# Designing a nanobody against a carboxymuconolactone decarboxylase family protein

The target was a carboxymuconolactone decarboxylase family protein from Actinomycetota.

Target sequence: MARIELIDRKDGLAPGQARLFDWIVGSRGELVRPFQVLLHAPEQAEHIARLGHVVRFESGLDGADRELAILATGRAHGCDYVWDTHVDLARREGTSPEAIDHLDGEVGDLAPREAAILDMVGELCSVSSVSASTFARVESHLGTEGVVELSILVGYYTLLGYAMASFDACRTPSEE

Starting nanobody, numbered sequentially along its chain: EVQLVESGGGLVQAGGSLRLSCVASGIDVSRQAHAWYRQPPGNERDWVATIAGRRTNYADSVKGRFTVSRDNAKNTLYLQMNSLEPEDTATYYCWDATYDIWGQGTLVTVSS

This is the structural model for those sequences.
Amino acid sequence: MARIELIDRKDGLAPGQARLFDWIVGSRGELVRPFQVLLHAPEQAEHIARLGHVVRFESGLDGADRELAILATGRAHGCDYVWDTHVDLARREGTSPEAIDHLDGEVGDLAPREAAILDMVGELCSVSSVSASTFARVESHLGTEGVVELSILVGYYTLLGYAMASFDACRTPSEE
Amino acid sequence: EVQLVESGGGLVQAGGSLRLSCVASGIDVSRQAHAWYRQPPGNERDWVATIAGRRTNYADSVKGRFTVSRDNAKNTLYLQMNSLEPEDTATYYCWDATYDIWGQGTLVTVSS
């Protein structure tokens, strides 16, 4: 189904690919699907993997906000993989059930902080700009550094989504 | 200086349990990804388990038997190993993703 061989085993990889494979498994607990694609370009994949580590583990964003934005970005690009791998993480990090339900197409009340984040993600993904009113709302909750970090996170998950979409790799396996 | 020091290895009979410790210095284990690896005699290092944020992941061969955890107050990572089998015999290493550093390793021998 995917238009590329998904690299899911270390056997037969060149030494640079194998070292990066190990680093990703060590830091993420598995060779996550985007890197099953990106390892075909190992030099670029290394920089993307290092950025992803910072985005996920060395950011000042609250875990609940971070995971909400990840889910929203995945939905904006129609990437079932991102949703399926992050929805339980979002719950564990404290993302509200109401916000998750909202992204899943249900009607639910959002806290002002959640609404601001979702509006910014939606505007970035749909029209590639953020209105002055959405900016002010997000900045009031996250501060200037938080807005910068949120922008990077949306860009990072958009990059991963594009890599997977280019090769028909966004679908979750039916059984694993 | 950033260091990882493993301990708790030893000889154990099949079916037994061991708890490995990895004391970190120069880093805050609560905020970073860390993993346990093992190197069976004459083989390459294999990934065992990862702890990152509130997420834990395990290799299929140890799932249900091993548990990774941390104690932030002691800046220490743990690997609880239950229902040990002779194939679990290896030198166990802890690893930090940010600095890409390894501890010295601690030997676990599981006798049948």

Every structure and binding outcome here was a prediction from a modelled interface, and none was measured.

Mutant 1. We began with Ala33Ser in the binder's CDR1 and Arg55Tyr in CDR2, which together gave a better predicted binder. The starting nanobody had no reliable placement on the target. Now Ser33 hydrogen-bonded to the backbone of target Ser27 and rested against Ser27 and Phe57, while Tyr55 bonded to the backbone of target Arg28. Neither mutation could be credited alone, and the pair became the current lead.

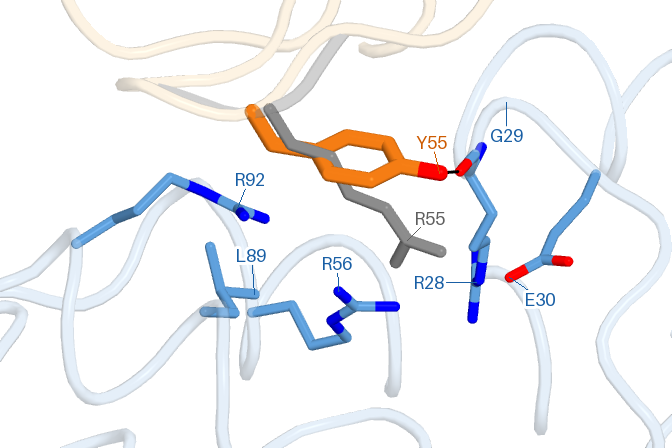
Arg55Tyr is shown with target Arg28, Gly29 and Arg56, with the old side chain gray, the new one orange and target residues blue. Only one of the repeated predictions is pictured each time, with dashes for its possible hydrogen bonds; the description keeps to bonds found in a majority of the models.

Mutant 2. Ser33Ala, paired with Thr98Asn in CDR3, was predicted to be harmless but no improvement. Ala33 lost the hydrogen bond to target Ser27 but bonded to His53 through its own backbone. Asn98 traded threonine's bonds to target His53 and Glu58 for a backbone bond to Arg50. These exchanges may have cancelled out, and the current lead stayed.

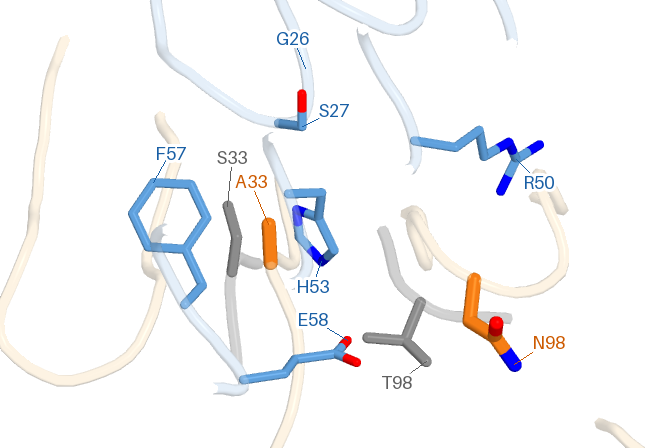
Ser33Ala and Thr98Asn are shown with target Ser27, Arg50, His53, Phe57 and Glu58.

Mutant 3. Ala97Leu, in CDR3, was expected to help greatly. Alanine had touched target Ser27, whereas leucine lay against Trp23, its backbone hydrogen-bonding to Trp23 and Arg50. The nanobody shifted, and its Ser33 left target Ser27 and Phe57 to bond with His53 and Glu58. A larger hydrophobic side chain against the tryptophan plausibly seated the loop better. This became the current lead.

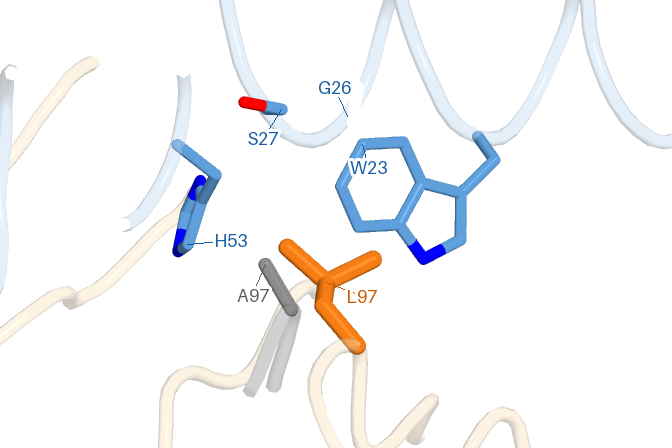
Ala97Leu is shown with target Trp23, Gly26, Ser27 and His53.

Mutant 4. Trp95Tyr and Asp100Gln, both in CDR3, made a far poorer predicted binder and were dropped. Trp95 had spanned target Arg19, Asp22 and Trp23, but the smaller tyrosine reached only Trp23. Gln100 replaced a repulsion from target Glu46 with a hydrogen bond, yet gave up salt bridges to Arg19 and Arg50. The smaller ring, the lost charge or both could have been responsible.

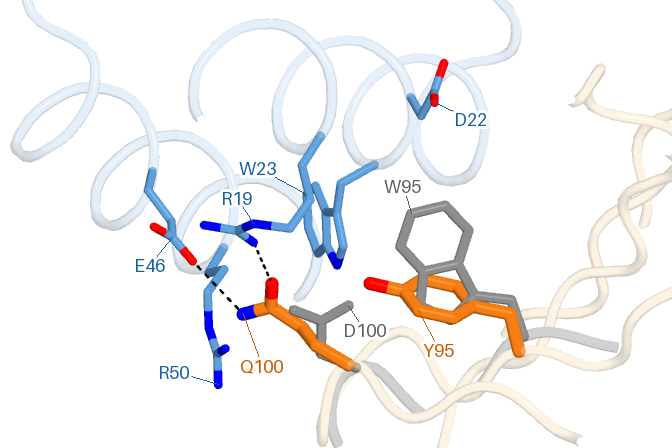
Trp95Tyr and Asp100Gln appear with target Arg19, Asp22, Trp23, Glu46 and Arg50.

Mutant 5. With Ala52Val in CDR2 and Leu97Val in CDR3, the design was far inferior by the score. In the current lead, Ala52 sat against target Phe57 and Leu97 against target Trp23. Valine added bulk at one site and shortened the reach at the other, but the mutant could not be placed reliably, so its contacts offered no explanation.

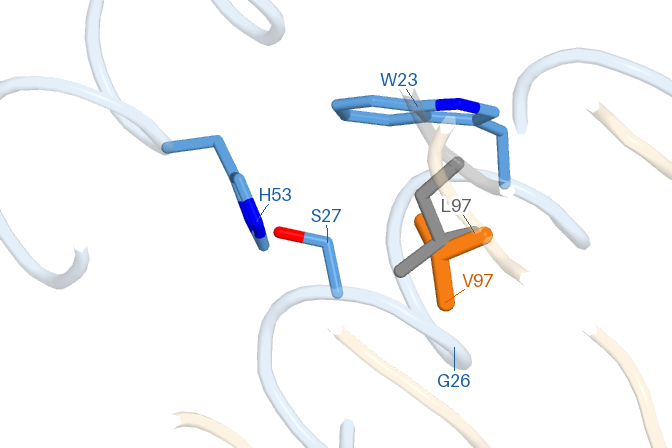
Leu97Val appears with target Trp23, Gly26, Ser27 and His53.

Mutant 6. Asn57Met, in CDR2, was expected to make little difference. Asparagine had only grazed target Arg28 and Gly29, while the longer, nonpolar methionine settled against Arg28 and Phe57. Methionine often suits an aromatic neighbour, but the added packing brought no clear gain here, and the current lead was unchanged.

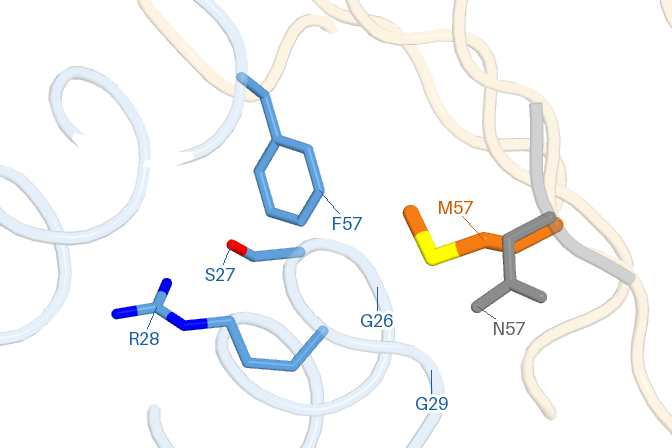
Asn57Met is drawn with target Arg28, Gly29 and Phe57.

Mutant 7. The CDR3 pair Leu97Asn and Thr98Tyr was predicted to be very harmful. Asn97 kept leucine's contacts and added a hydrogen bond to target His53, and the backbone of Tyr98 bonded to target Arg50. Elsewhere, binder Trp47 lost target Gly26, Trp95 lost target Asp22, and Asp100 lost its backbone bond to target Arg19. Burying a polar amide may have been costly, though the mixed contacts left the cause unclear.

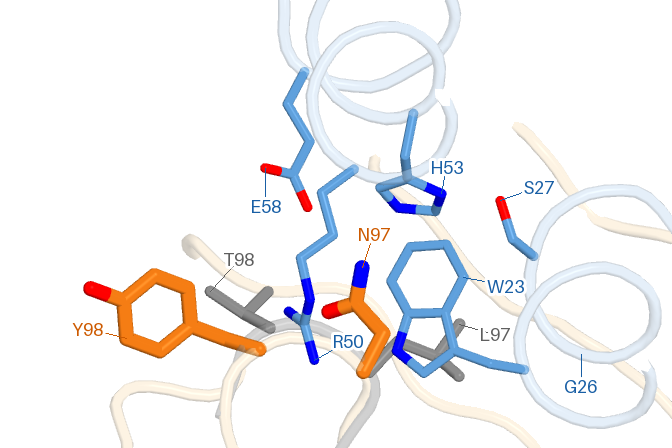
Leu97Asn and Thr98Tyr are drawn with target Trp23, Arg50, His53 and Glu58.

Mutant 8. Asn57Met returned alongside Thr98Asp, and the result was superior by the score. Met57 again met target Arg28 and Phe57. Since it had been neutral alone, the gain pointed to Asp98, by itself or in combination. The contacts did not explain why: Thr98 had brushed target Arg50 and Glu58, and Asp98 put a negative charge near that same glutamate. Both mutations entered the current lead.

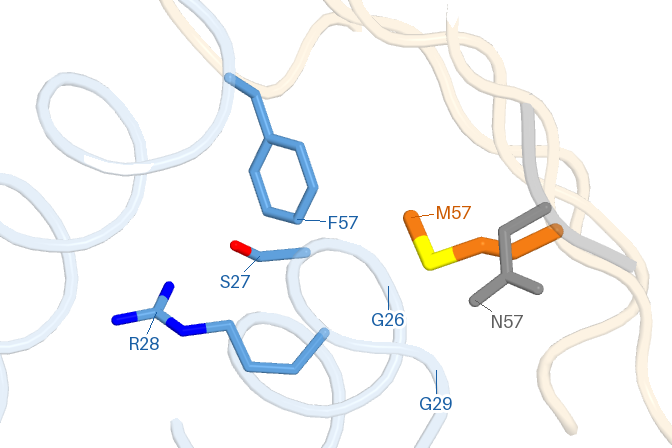
Asn57Met is shown with target Ser27, Arg28, Gly29 and Phe57.

Mutant 9. Gly53Ser, in CDR2, was expected to hurt and was not kept. Both glycine and serine only skimmed target Phe57, but the binder's neighbouring Ala52 lost its packing on that ring. Glycine allows backbone angles that other residues resist, so it may have helped the loop present Ala52.

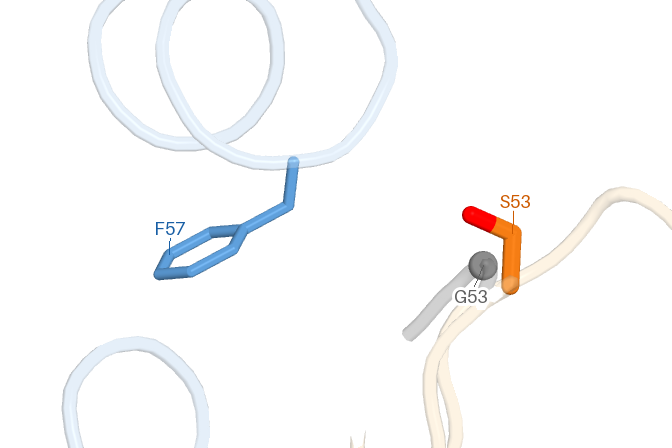
Gly53Ser is shown beside target Phe57.

Mutant 10. Combining Tyr55Leu in CDR2 with Leu97Val in CDR3 produced a much poorer predicted binder. Leu55 still touched target Phe57 but could not make tyrosine's hydrogen bonds to Arg66 and Glu93. Val97 stayed on target Trp23 and reached His53, while losing its backbone bond to Arg50. Binder Trp95 also slipped off target Arg19 and Asp22. Either mutation could have contributed.

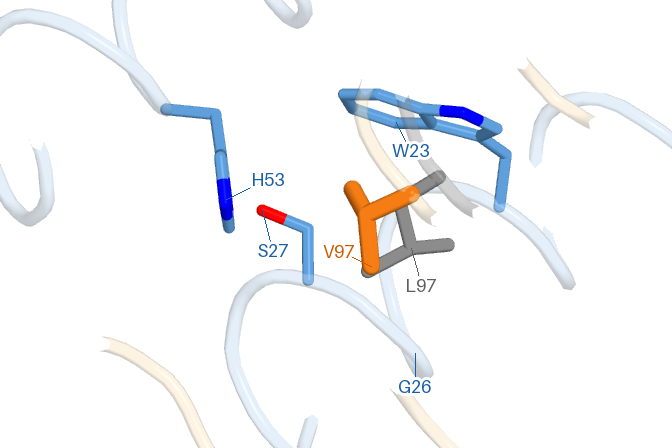
Leu97Val is drawn among target Trp23, Gly26, Ser27 and His53.

Mutant 11. Ser33Gly in CDR1 and Tyr55Phe in CDR2 were together expected to hurt badly. Each removed a hydroxyl from a residue that had made hydrogen bonds, Ser33 to target His53 and Glu58, and Tyr55 to target Arg66 and Glu93. Losing those anchors was a plausible cause, although no trustworthy complex emerged to inspect.

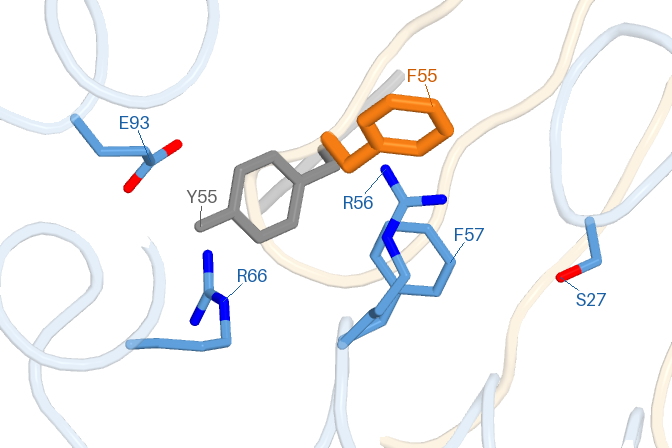
Tyr55Phe appears with target Phe57, Arg66 and Glu93.

Mutant 12. Met57Ile in CDR2 with Leu97Ile in CDR3 was far inferior by the score. Binder Met57 had lain on target Arg28 and Phe57, and Leu97 on target Trp23, but the mutant found no dependable binding arrangement. Isoleucine kept both sites hydrophobic while branching next to the backbone, which suggested that shape mattered at one site or both.

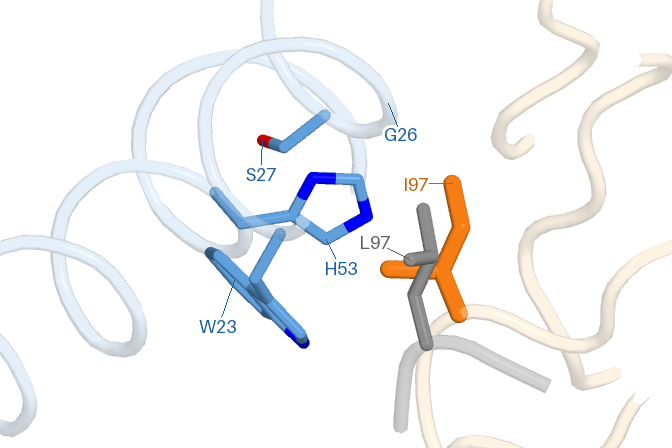
Leu97Ile appears with target Trp23, Gly26, Ser27 and His53.

Mutant 13. Ala35Ser in CDR1 plus Leu97Tyr in CDR3 was predicted to be strongly harmful. Ser35 gained a hydrogen bond to the backbone of target Gly26. Tyr97 spread across target Trp23, Ser27, Arg50 and His53 and bonded to the backbone of Ala49, but leucine's backbone bonds to Trp23 and Arg50 vanished. Binder Ser33 also lost its bond to target Glu58. The large ring may have displaced better interactions than it made.

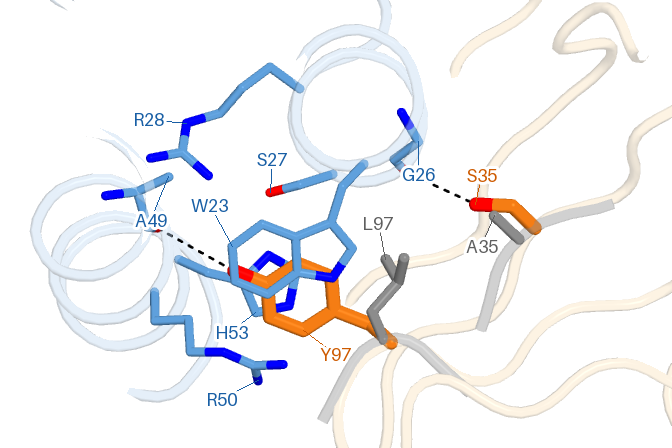
Ala35Ser and Leu97Tyr are shown with target Trp23, Gly26, Ala49, Arg50 and His53.

Mutant 14. Asp100Glu, in CDR3, gave a poorer predicted binder. Glutamate preserved the salt bridges to target Arg19 and Arg50, remained near Glu46 and added contact with Trp23. In the binder's framework, however, Tyr37 lost its packing on target Asp22 and Gly26, and Arg45 lost its backbone bond to target Lys10. The extra methylene perhaps nudged the framework away, and Asp100 was retained.

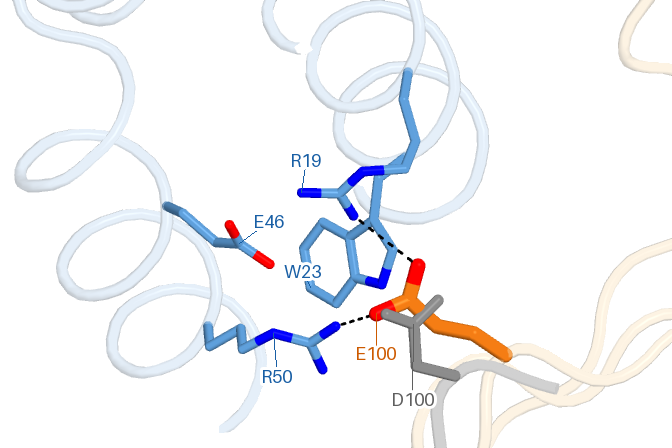
Asp100Glu is shown with target Arg19, Trp23, Glu46 and Arg50.

Mutant 15. Gly53Met in CDR2 and Asp98Lys in CDR3 were expected to hurt severely as a pair. Met53 found no stable partner, and binder Ala52 left target Phe57, as it had with Ser53. Lys98 removed the like-charge pairing with target Glu58 and made a backbone bond to Arg50, but binder Tyr55 lost its bond to target Arg66. A disturbed CDR2 was one likely cost, though lysine's share remained unknown.

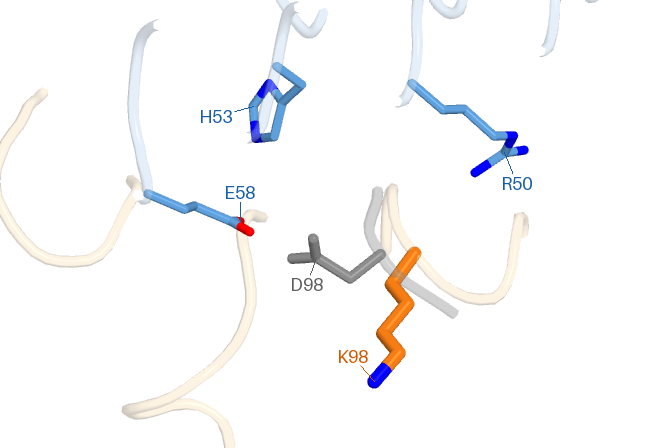
Asp98Lys is drawn with target Arg50, His53 and Glu58.

Mutant 16. Thr50Val and Tyr55Leu, both in CDR2, yielded a far poorer predicted binder. Thr50 had hydrogen-bonded to the backbone of target Gly26, which the similarly sized valine had no hydroxyl to do. Leucine likewise could not replace the bonds from Tyr55 to target Arg66 and Glu93. The mutant's placement was too uncertain to show any new contacts.

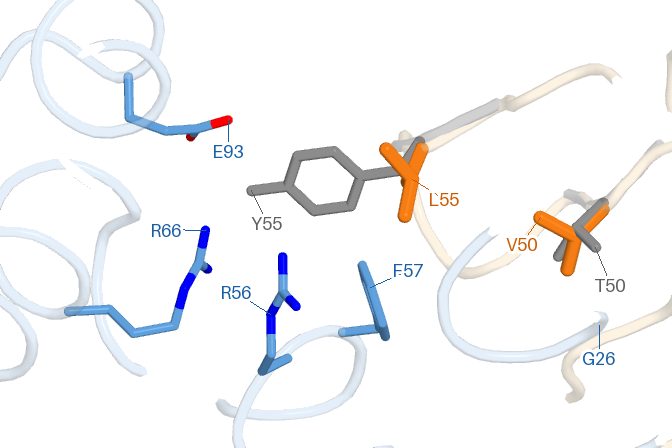
Thr50Val and Tyr55Leu are laid onto the earlier design's pose, with target Gly26, Phe57, Arg66 and Glu93.

Mutant 17. Thr50Val with Tyr55Phe was also far inferior to the current lead by the score. Phenylalanine preserved a ring that might have lain on target Phe57, yet again no reliable complex formed in the model. That suggested a role for at least one of the missing hydroxyls, which had served target Gly26 from Thr50, and target Arg66 and Glu93 from Tyr55.

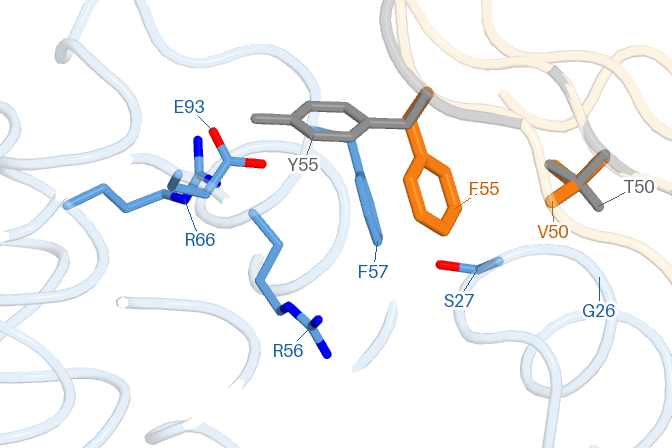
Thr50Val and Tyr55Phe are laid onto the earlier design's pose, with target Gly26, Phe57, Arg66 and Glu93.

Mutant 18. Arg54Leu and Tyr55Phe, adjacent in CDR2, were predicted to be very harmful together. Arg54 had formed a salt bridge with target Glu93 despite lying near the positive Arg66, whereas Leu54 made no lasting contact. Phe55 rested on target Phe57, Arg66 and Glu93 without tyrosine's hydrogen bonds. Nonpolar packing seemed a poor substitute on this charged patch, and neither mutation was kept.

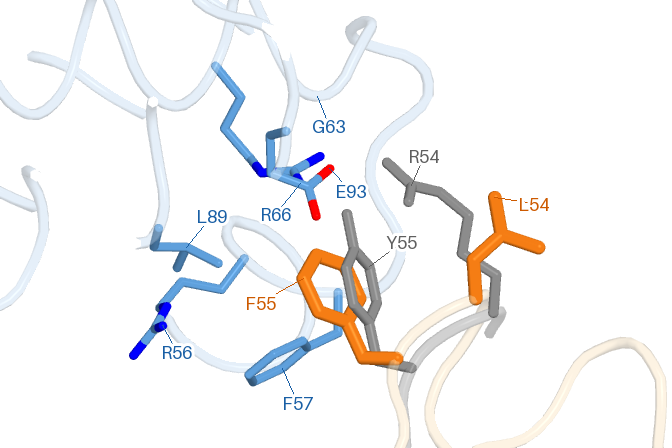
Arg54Leu and Tyr55Phe appear with target Phe57, Gly63, Arg66 and Glu93.

The best design overall was mutant 8, which carried Ala33Ser, Arg55Tyr, Asn57Met, Ala97Leu and Thr98Asp. It was a far better predicted binder than the start, with a moderately confident modelled interface.

Final sequence: EVQLVESGGGLVQAGGSLRLSCVASGIDVSRQSHAWYRQPPGNERDWVATIAGRYTMYADSVKGRFTVSRDNAKNTLYLQMNSLEPEDTATYYCWDLDYDIWGQGTLVTVSS

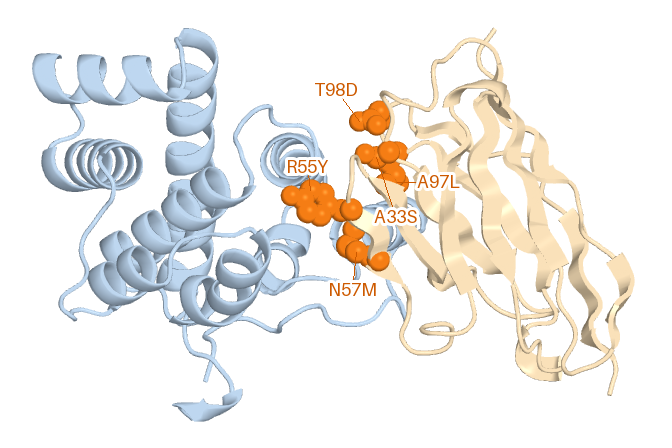
The whole final complex is shown with the target pale blue, the binder pale orange and side chains that differ from the start as orange spheres.

So what did this target want from a binder? In CDR3, the predictions favored leucine at position 97 against target Trp23, the only single mutation to give a large gain. They favored a short acidic side chain at 100, bridging target Arg19 and Arg50, and probably a broad tryptophan at 95 across target Arg19, Asp22 and Trp23. Aspartate at 98 was favored alongside binder Met57, for reasons the contacts did not reveal.

In the other loops, the favored design matched polar target groups with polar side chains: Ser33 for target His53 and Glu58, Thr50 for the backbone of target Gly26, Arg54 for target Glu93, and Tyr55 for target Arg66 and Glu93. Binder Ala52, Tyr55 and Met57 gathered around target Phe57, with glycine preferred at binder position 53. The framework took part too, with Tyr37 and Trp47 around target Gly26 and Glu44 paired with target Lys10.

The predictions argued against lengthening binder Asp100 or giving Gly53 a side chain. They also disfavored replacing Leu97, or stripping the polar groups from positions 50, 54 and 55, though that evidence came from paired mutations. Extra contacts alone did not ensure better predicted binding, especially when they came at the expense of existing ones.